# Editing a nanobody against a bacterial 4Fe-4S ferredoxin-type protein

The surface this nanobody covers combines largely hydrophobic strands with neighbouring helices and loops that carry several charged side chains. It belongs to a bacterial 4Fe-4S ferredoxin-type domain-containing protein.

Target sequence: MAESLNKEKARRAASHPDRPGDRCRAEPGAFRPVVNRNRCEAKGDCVEVCPYQVFEVARIESADFEALSLRGKLKVLVHGRKTAYTPNAAQCQACGLCVVACPEKAIALVPAPAPG

Starting nanobody: DVQLVESGGGLVQAGGSLRVSCAASGRTSSIKATGWFRQAPGKEREFVAAINTFNDFTYYADSVKGRFTISRDSAKNTVYLQMNSLKPEDTAVYYCAADVQHLGIIMTDPKDYDYWGQGTQVTVSS

The predicted pose of the binder on its target:
């Protein structure tokens, strides 16, 4: 099992006073998380709290590294050249756990574009 | 309650730049995100850009991405929209709006914004 839900961290995030909602509020695909990679330190709290396995901490791809600020590049190098990705963003149900659980406040939710 | 006042609108030639400002007062600590919307004559109000207060994440409509920049000065309770490379189709009344409900989520539907300013006219001549 490469990814596991940390029920204790998820429970703490769910009871966070600033969490949007106390349960999932949207159909899958209505919202998606976006990661600010200049703030992300690849700590994996988003992976540990997400019940839908939206996130993966992985080696940063070259294009994403090149887009970082100078401070962001140094931060990523210090933290093992990793960042958070959202390979399963389509499964996001806008529960907000990742937003409040990230110690670097690196995650926001945005509406997904409607198909068209 | 939150009061929003836009300023900085005016007339500018195509290709020019303009910065509009949105000053917030009242219960400003309740603001979770500030958005800019615009309405041209005969059209519905459309989303332009937004910034949240939780982590300063920004989001732009495709039509303005790369040309417009939203930013926030928390000390002044003011949000700015820097508009570069302006086109005649950018002509509209620009409204700022505050979302006091959705922490860490950026909404693009005007119905999800609770407080609105009076609007400022931006006119881009060819």
């Amino acid at each position: 099992m490469a990814e596991s839900l940390n029920k204790e961290k998820a429970r703490r995030a769910a009871s966070h006073p600033d969490r949007p909602g106390d349960r999932c509020r949207a159909e899958p695909g209505a919202f998606r998380p976006v990661v600010n990679r200049n703030r992300c330190e690849a700590k994996g709290d988003c992976v540990e709290v997400c019940p839908y396995q939206v996130f993966e901490v992985a080696r940063i791809e070259s294009a994403d590294f090149e887009a970082l600020s100078l401070r962001g590049k140094l931060k990523v190098l210090v933290h093992g050249r990793k960042t958070a990705y959202t390979p399963n963003a389509a499964q996001c149900q806008a529960c907000g756990l990742c937003v409040v659980a990230c110690p670097e406040k690196a995650i926001a939710l945005v509406p997904a574009p409607a198909p068209g | 309650d939150v009061q929003l006042v836009e300023s900085g609108g005016g007339l500018v030639q195509a290709g020019g730049s303009l910065r509009v400002s949105c000053a917030a007062s009242g219960r400003t600590s309740s603001i979770k995100a500030t958005g800019w919307f615009r309405q041209a004559p005969g059209k519905e109000r459309e989303f332009v850009a937004a910034i949240n207060t939780f982590n300063d994440f920004t989001y732009y409509a495709d039509s303005v991405k790369g040309r417009f920049t939203i930013s926030r000065d928390s000390a002044k309770n003011t949000v700015y929209l820097q508009m570069n490379s302006l086109k005649p189709e950018d002509t509209a009344v620009y409204y700022c709006a505050a979302d006091v409900q959705h922490l860490g989520i950026i909404m693009t539907d005007p119905k999800d914004y609770d407080y609105w300013g009076q609007g400022t006219q931006v006119t881009v001549s060819s």

Numbering is sequential along each chain, with no antibody scheme applied. Every structure and outcome here is a computed prediction, and none has been confirmed by experiment.

The binder reaches the target through its CDR2 and CDR3 loops. Each mutant is compared with the reference, the best design so far, which at first is the starting nanobody. All edits are to the binder.

## Y59G

Y59 in CDR2 rests against target V110. What happens when its side chain is removed?

Result: The modelled interface deteriorates. The mutant cannot be placed reliably on the target, which suggests that the ring helps seat CDR2, although glycine may also loosen the backbone.

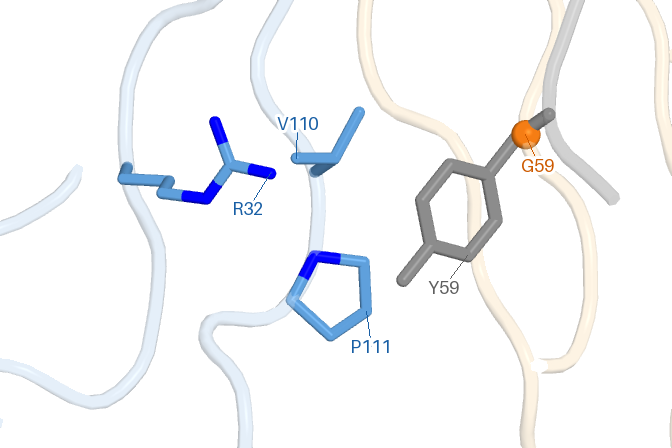
Y59G near target R32, V110 and P111, with the old side chain gray, the new residue orange and the target blue. In every panel, a dashed line is a polar contact in that particular model; the text follows the consensus of the predictions, so the two can differ.

## L103V, I105V and M107I

In CDR3, L103 touches target D18, I105 meets target P20, F31 and L109, and M107 also lies against that phenylalanine. How do three hydrophobic swaps fare?

Result: The modelled interface is essentially unchanged, and the reference stays. V105 loses target P20 while the other contacts persist, so these positions seem to tolerate modest changes of shape.

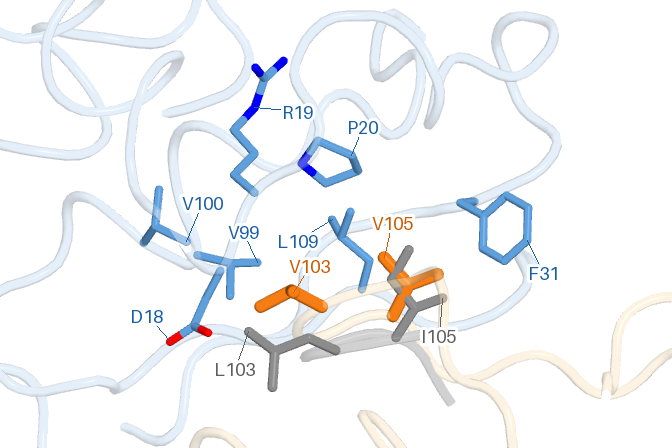
I105V and L103V with target D18, P20, F31 and L109.

## F57I

F57 in CDR2 sits against target V34, N36 and A108. What does a smaller, branched side chain do here?

Result: The modelled interface improves, and F57I is carried forward. I57 keeps the same partners, while binder Y59 gains target P111 and binder N55 shifts its packing from target K105 to R39. Less bulk may let the loop settle more comfortably.

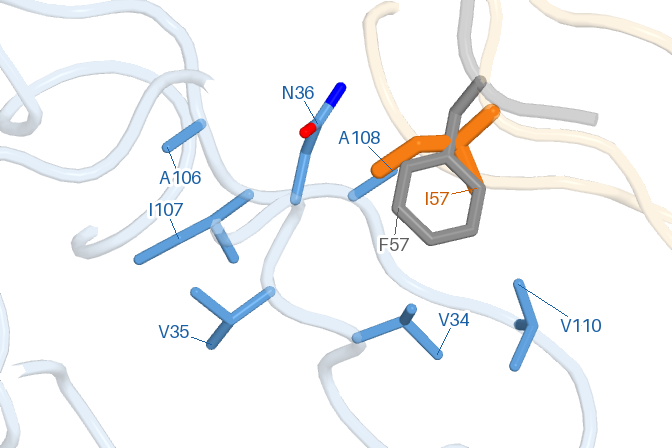
F57I beside target V34, N36 and A108.

## I57S, Y59N and G104S

I57 covers target V34, N36 and A108, Y59 covers target V110 and P111, and G104 forms a backbone-to-backbone hydrogen bond with target L109. What if all three become small polar residues?

Result: The modelled interface deteriorates sharply, with no dependable binding position. Lost hydrophobic packing is a plausible cause, but the edits cannot be separated.

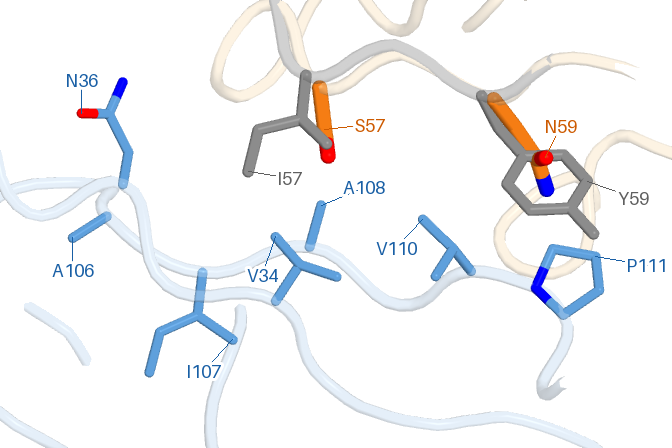
I57S and Y59N, laid onto the reference's pose, near target V34, A108, V110 and P111.

## F54L, N55L and I105V

F54 touches target V99 and K105. N55 touches target R39 and hydrogen-bonds to the target backbone at K105 and I107, while binder I105 meets target P20, F31 and L109. How do two leucines and a valine compare?

Result: A large deterioration follows, and the modelled placement becomes uncertain. I105V is tolerated in the earlier triple mutant, so suspicion falls on CDR2, where leucine cannot make asparagine's side-chain hydrogen bonds.

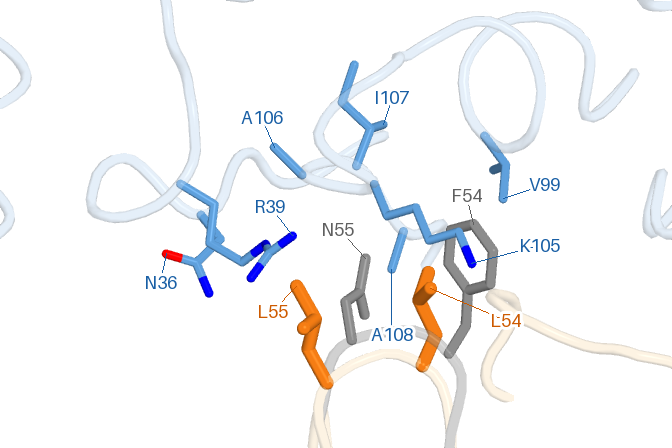
N55L and F54L with target R39, V99, K105 and I107.

## Y59N, L103I and G104Y

Y59 lies on target V110 and P111, L103 meets target D18, and G104 bonds to target L109. What comes of removing one ring, adding another and rebranching the leucine?

Result: The modelled interface deteriorates greatly, leaving no convincing arrangement. Tyrosine at 104 may crowd the backbone pairing, though losing the ring at 59 could also be responsible.

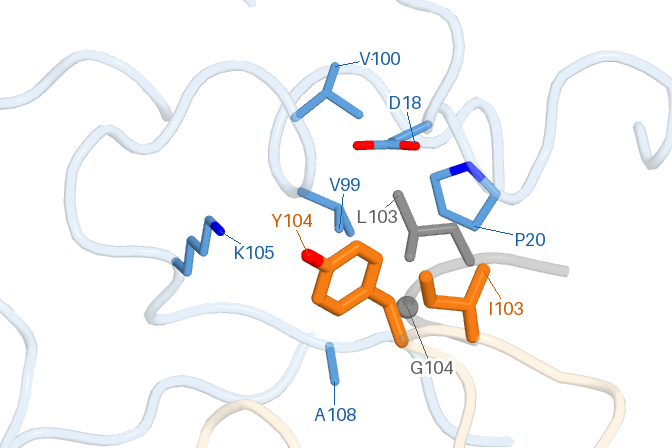
G104Y and L103I near target D18, P20, V99 and A108.

## F54M, G104I and I106V

F54 contacts target V99 and K105, while G104 and I106 both hydrogen-bond through their backbones to target L109. How does the complex respond to new nonpolar side chains at all three?

Result: The modelled interface deteriorates severely, and the binder's position is unresolved. With Y59 intact, crowding at 104 is an attractive explanation, but the other edits may contribute.

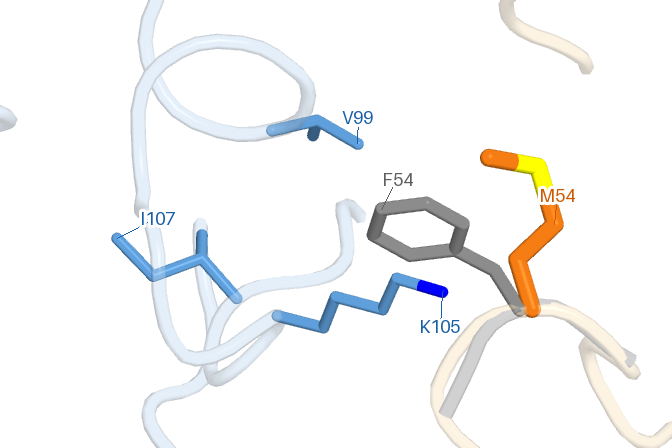
F54M, overlaid on the reference's pose, with target V99, K105 and I107.

## F54Y, I57L and Y59Q

F54 meets target V99 and K105, I57 meets target V34, N36 and A108, and Y59 meets target V110 and P111. What follows from editing these CDR2 contacts together?

Result: The modelled interface deteriorates by a wide margin. Y54 keeps its partners and adds a hydrogen bond to the backbone of target V99, and L57 keeps its contacts too. Q59, however, only grazes target V110 and P111, which may be the main cost.

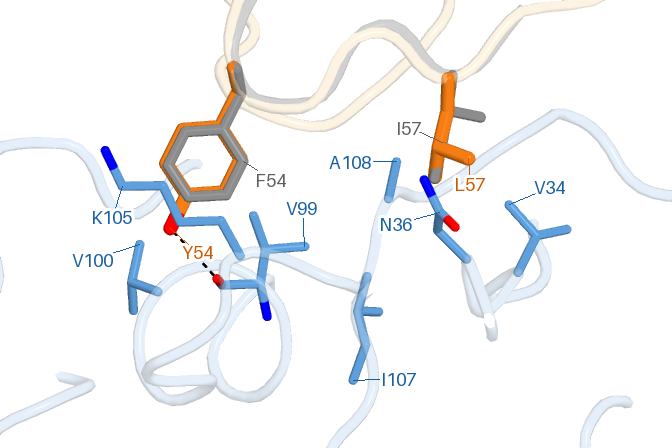
I57L and F54Y with target V34, N36, V99 and K105.

## F54L, Y59R and L103W

F54 leans on target V99 and K105, Y59 on target V110 and P111, and L103 on target D18. Where do leucine, arginine and tryptophan take the design?

Result: The modelled interface deteriorates steeply, and no reliable complex emerges. Charged arginine probably suits the valine and proline patch poorly, although this mutant does not isolate it.

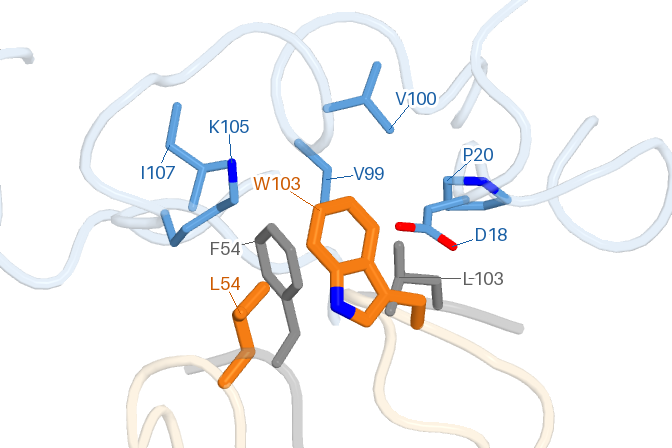
L103W and F54L near target D18, P20, V99 and K105.

## D109P

Binder D109 in CDR3 has no consistent contact with the target. What does a rigid proline do there?

Result: The modelled interface holds steady, and the edit is not kept. P109 also makes no lasting contact, which may explain the indifference, even though binder I106 gains a contact with target V110.

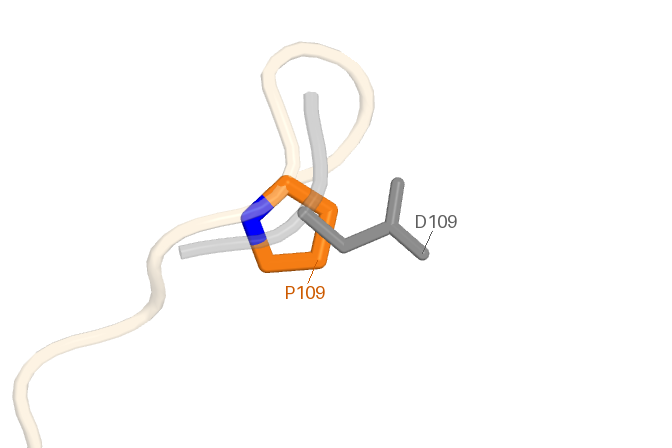
D109P, with no target residue near enough to draw.

## Y59F, G104Q and I106M

Y59 touches target V110 and P111, and G104 and I106 pair with the backbone of target L109. What if the ring loses its hydroxyl while the other two residues lengthen?

Result: The modelled interface deteriorates heavily, and the docking is uncertain. All four mutants that replace G104 share this fate, suggesting little room there, though each carries other edits.

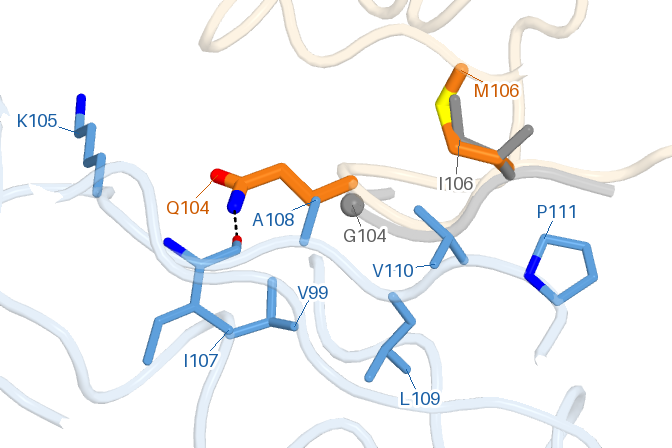
G104Q and I106M beside target A108, L109, V110 and P111.

## K32S, F54Y and N55E

K32 in CDR1 makes no regular target contact. F54 touches target V99 and K105, and N55 meets target R39 and the target backbone at K105 and I107. How does a more negative binder with tyrosine at 54 fare?

Result: There is a large deterioration, and the modelled complex loses definition. An earlier mutant with F54Y still docks, so N55E is a likelier cause, since glutamate's side chain cannot donate hydrogen bonds to backbone carbonyls. An effect of K32S remains possible.

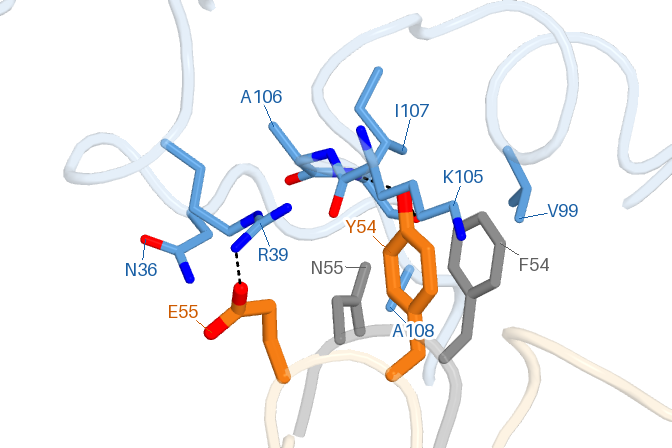
N55E and F54Y with target R39, V99, K105 and I107.

## F54E, L103P and T108P

F54 lies against target V99 and K105, L103 touches target D18, and T108 only brushes target P111. What do an acid and two prolines bring?

Result: The modelled interface improves greatly, and all three edits join the reference. E54 gives up target V99 but keeps target K105 and forms a salt bridge with it. P103 still touches target D18, and P108 nestles against target F31 and P111. Binder I106 also gains target P111, while binder N55 loses target R39. Charge pairing, added packing and a stiffer CDR3 may all help, but no edit can be credited alone.

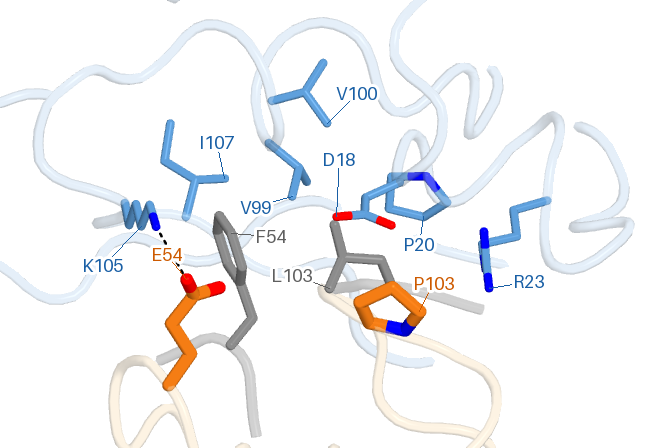
F54E and L103P with target D18, P20, V99 and K105.

## Y59R

In the new reference, Y59 still covers target V110 and P111. What does arginine do on its own?

Result: The modelled interface deteriorates sharply, with no trustworthy placement. This isolated edit supports the inference that the patch prefers a broad ring to a flexible, charged chain.

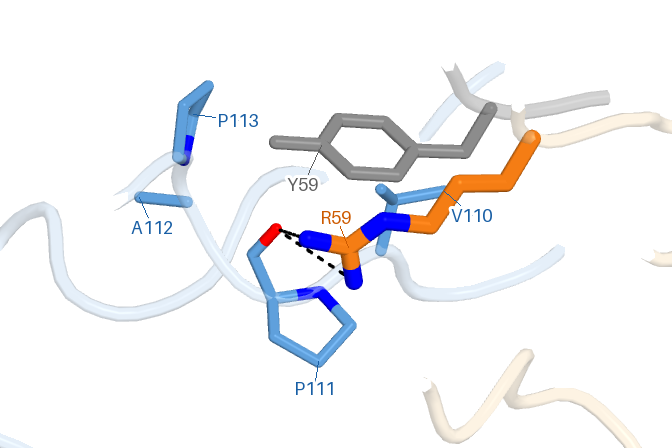
Y59R near target V110, P111, A112 and P113.

## I106M

I106 bonds to the backbone of target L109 and touches target P111. How does unbranched methionine compare?

Result: The modelled interface deteriorates, so isoleucine stays. M106 retains the hydrogen bond but contacts target V110 instead of P111. Isoleucine's branching may better support the extended backbone and the packing beside it.

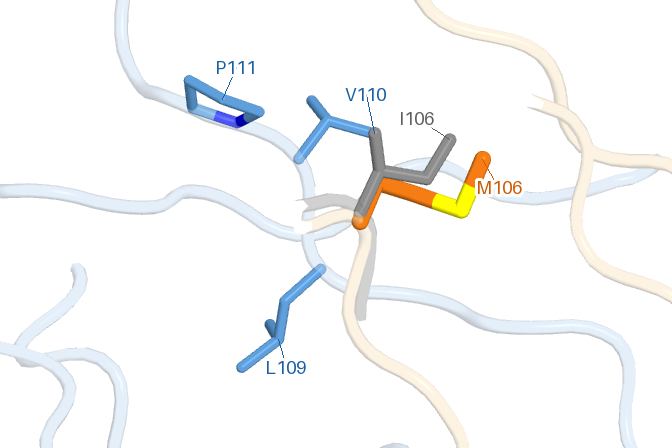
I106M beside target L109, V110 and P111.

## What this target wants from a binder

The best design carries F54E, F57I, L103P and T108P. Its interface is confidently predicted and greatly improved over the start.

Final nanobody: DVQLVESGGGLVQAGGSLRVSCAASGRTSSIKATGWFRQAPGKEREFVAAINTENDITYYADSVKGRFTISRDSAKNTVYLQMNSLKPEDTAVYYCAADVQHPGIIMPDPKDYDYWGQGTQVTVSS

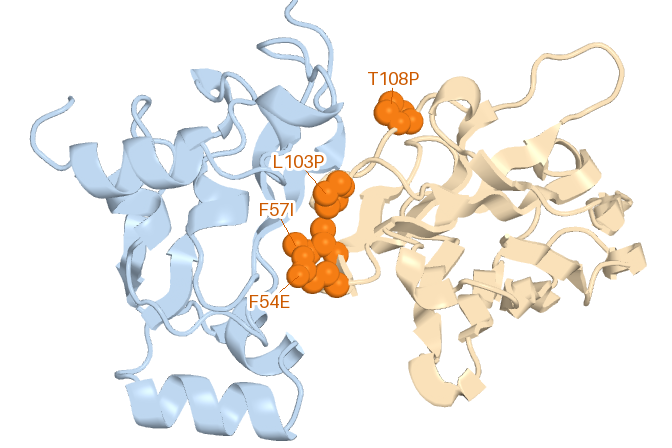
The final complex, with the target pale blue, the binder pale orange and the side chains changed from the start as orange spheres.

In CDR2, the predictions favor isoleucine at 57 against target V34, N36, I107 and A108, and tyrosine at 59 over target V110 and P111. Single edits support both. Combined edits suggest glutamate at 54 opposite target K105, and asparagine at 55 to hydrogen-bond with the target backbone.

In CDR3, they favor glycine at 104 and isoleucine at 106, pairing backbone to backbone with target L109. Hydrophobic residues at binder positions 105 and 107 cover target F31 with some freedom of shape, and prolines at 103 and 108 belong to the best combination.

The predictions argue against glycine or arginine at 59 and methionine at 106. Less certainly, they also disfavor polar replacements for the ring at 59, replacing N55, or adding a side chain at 104.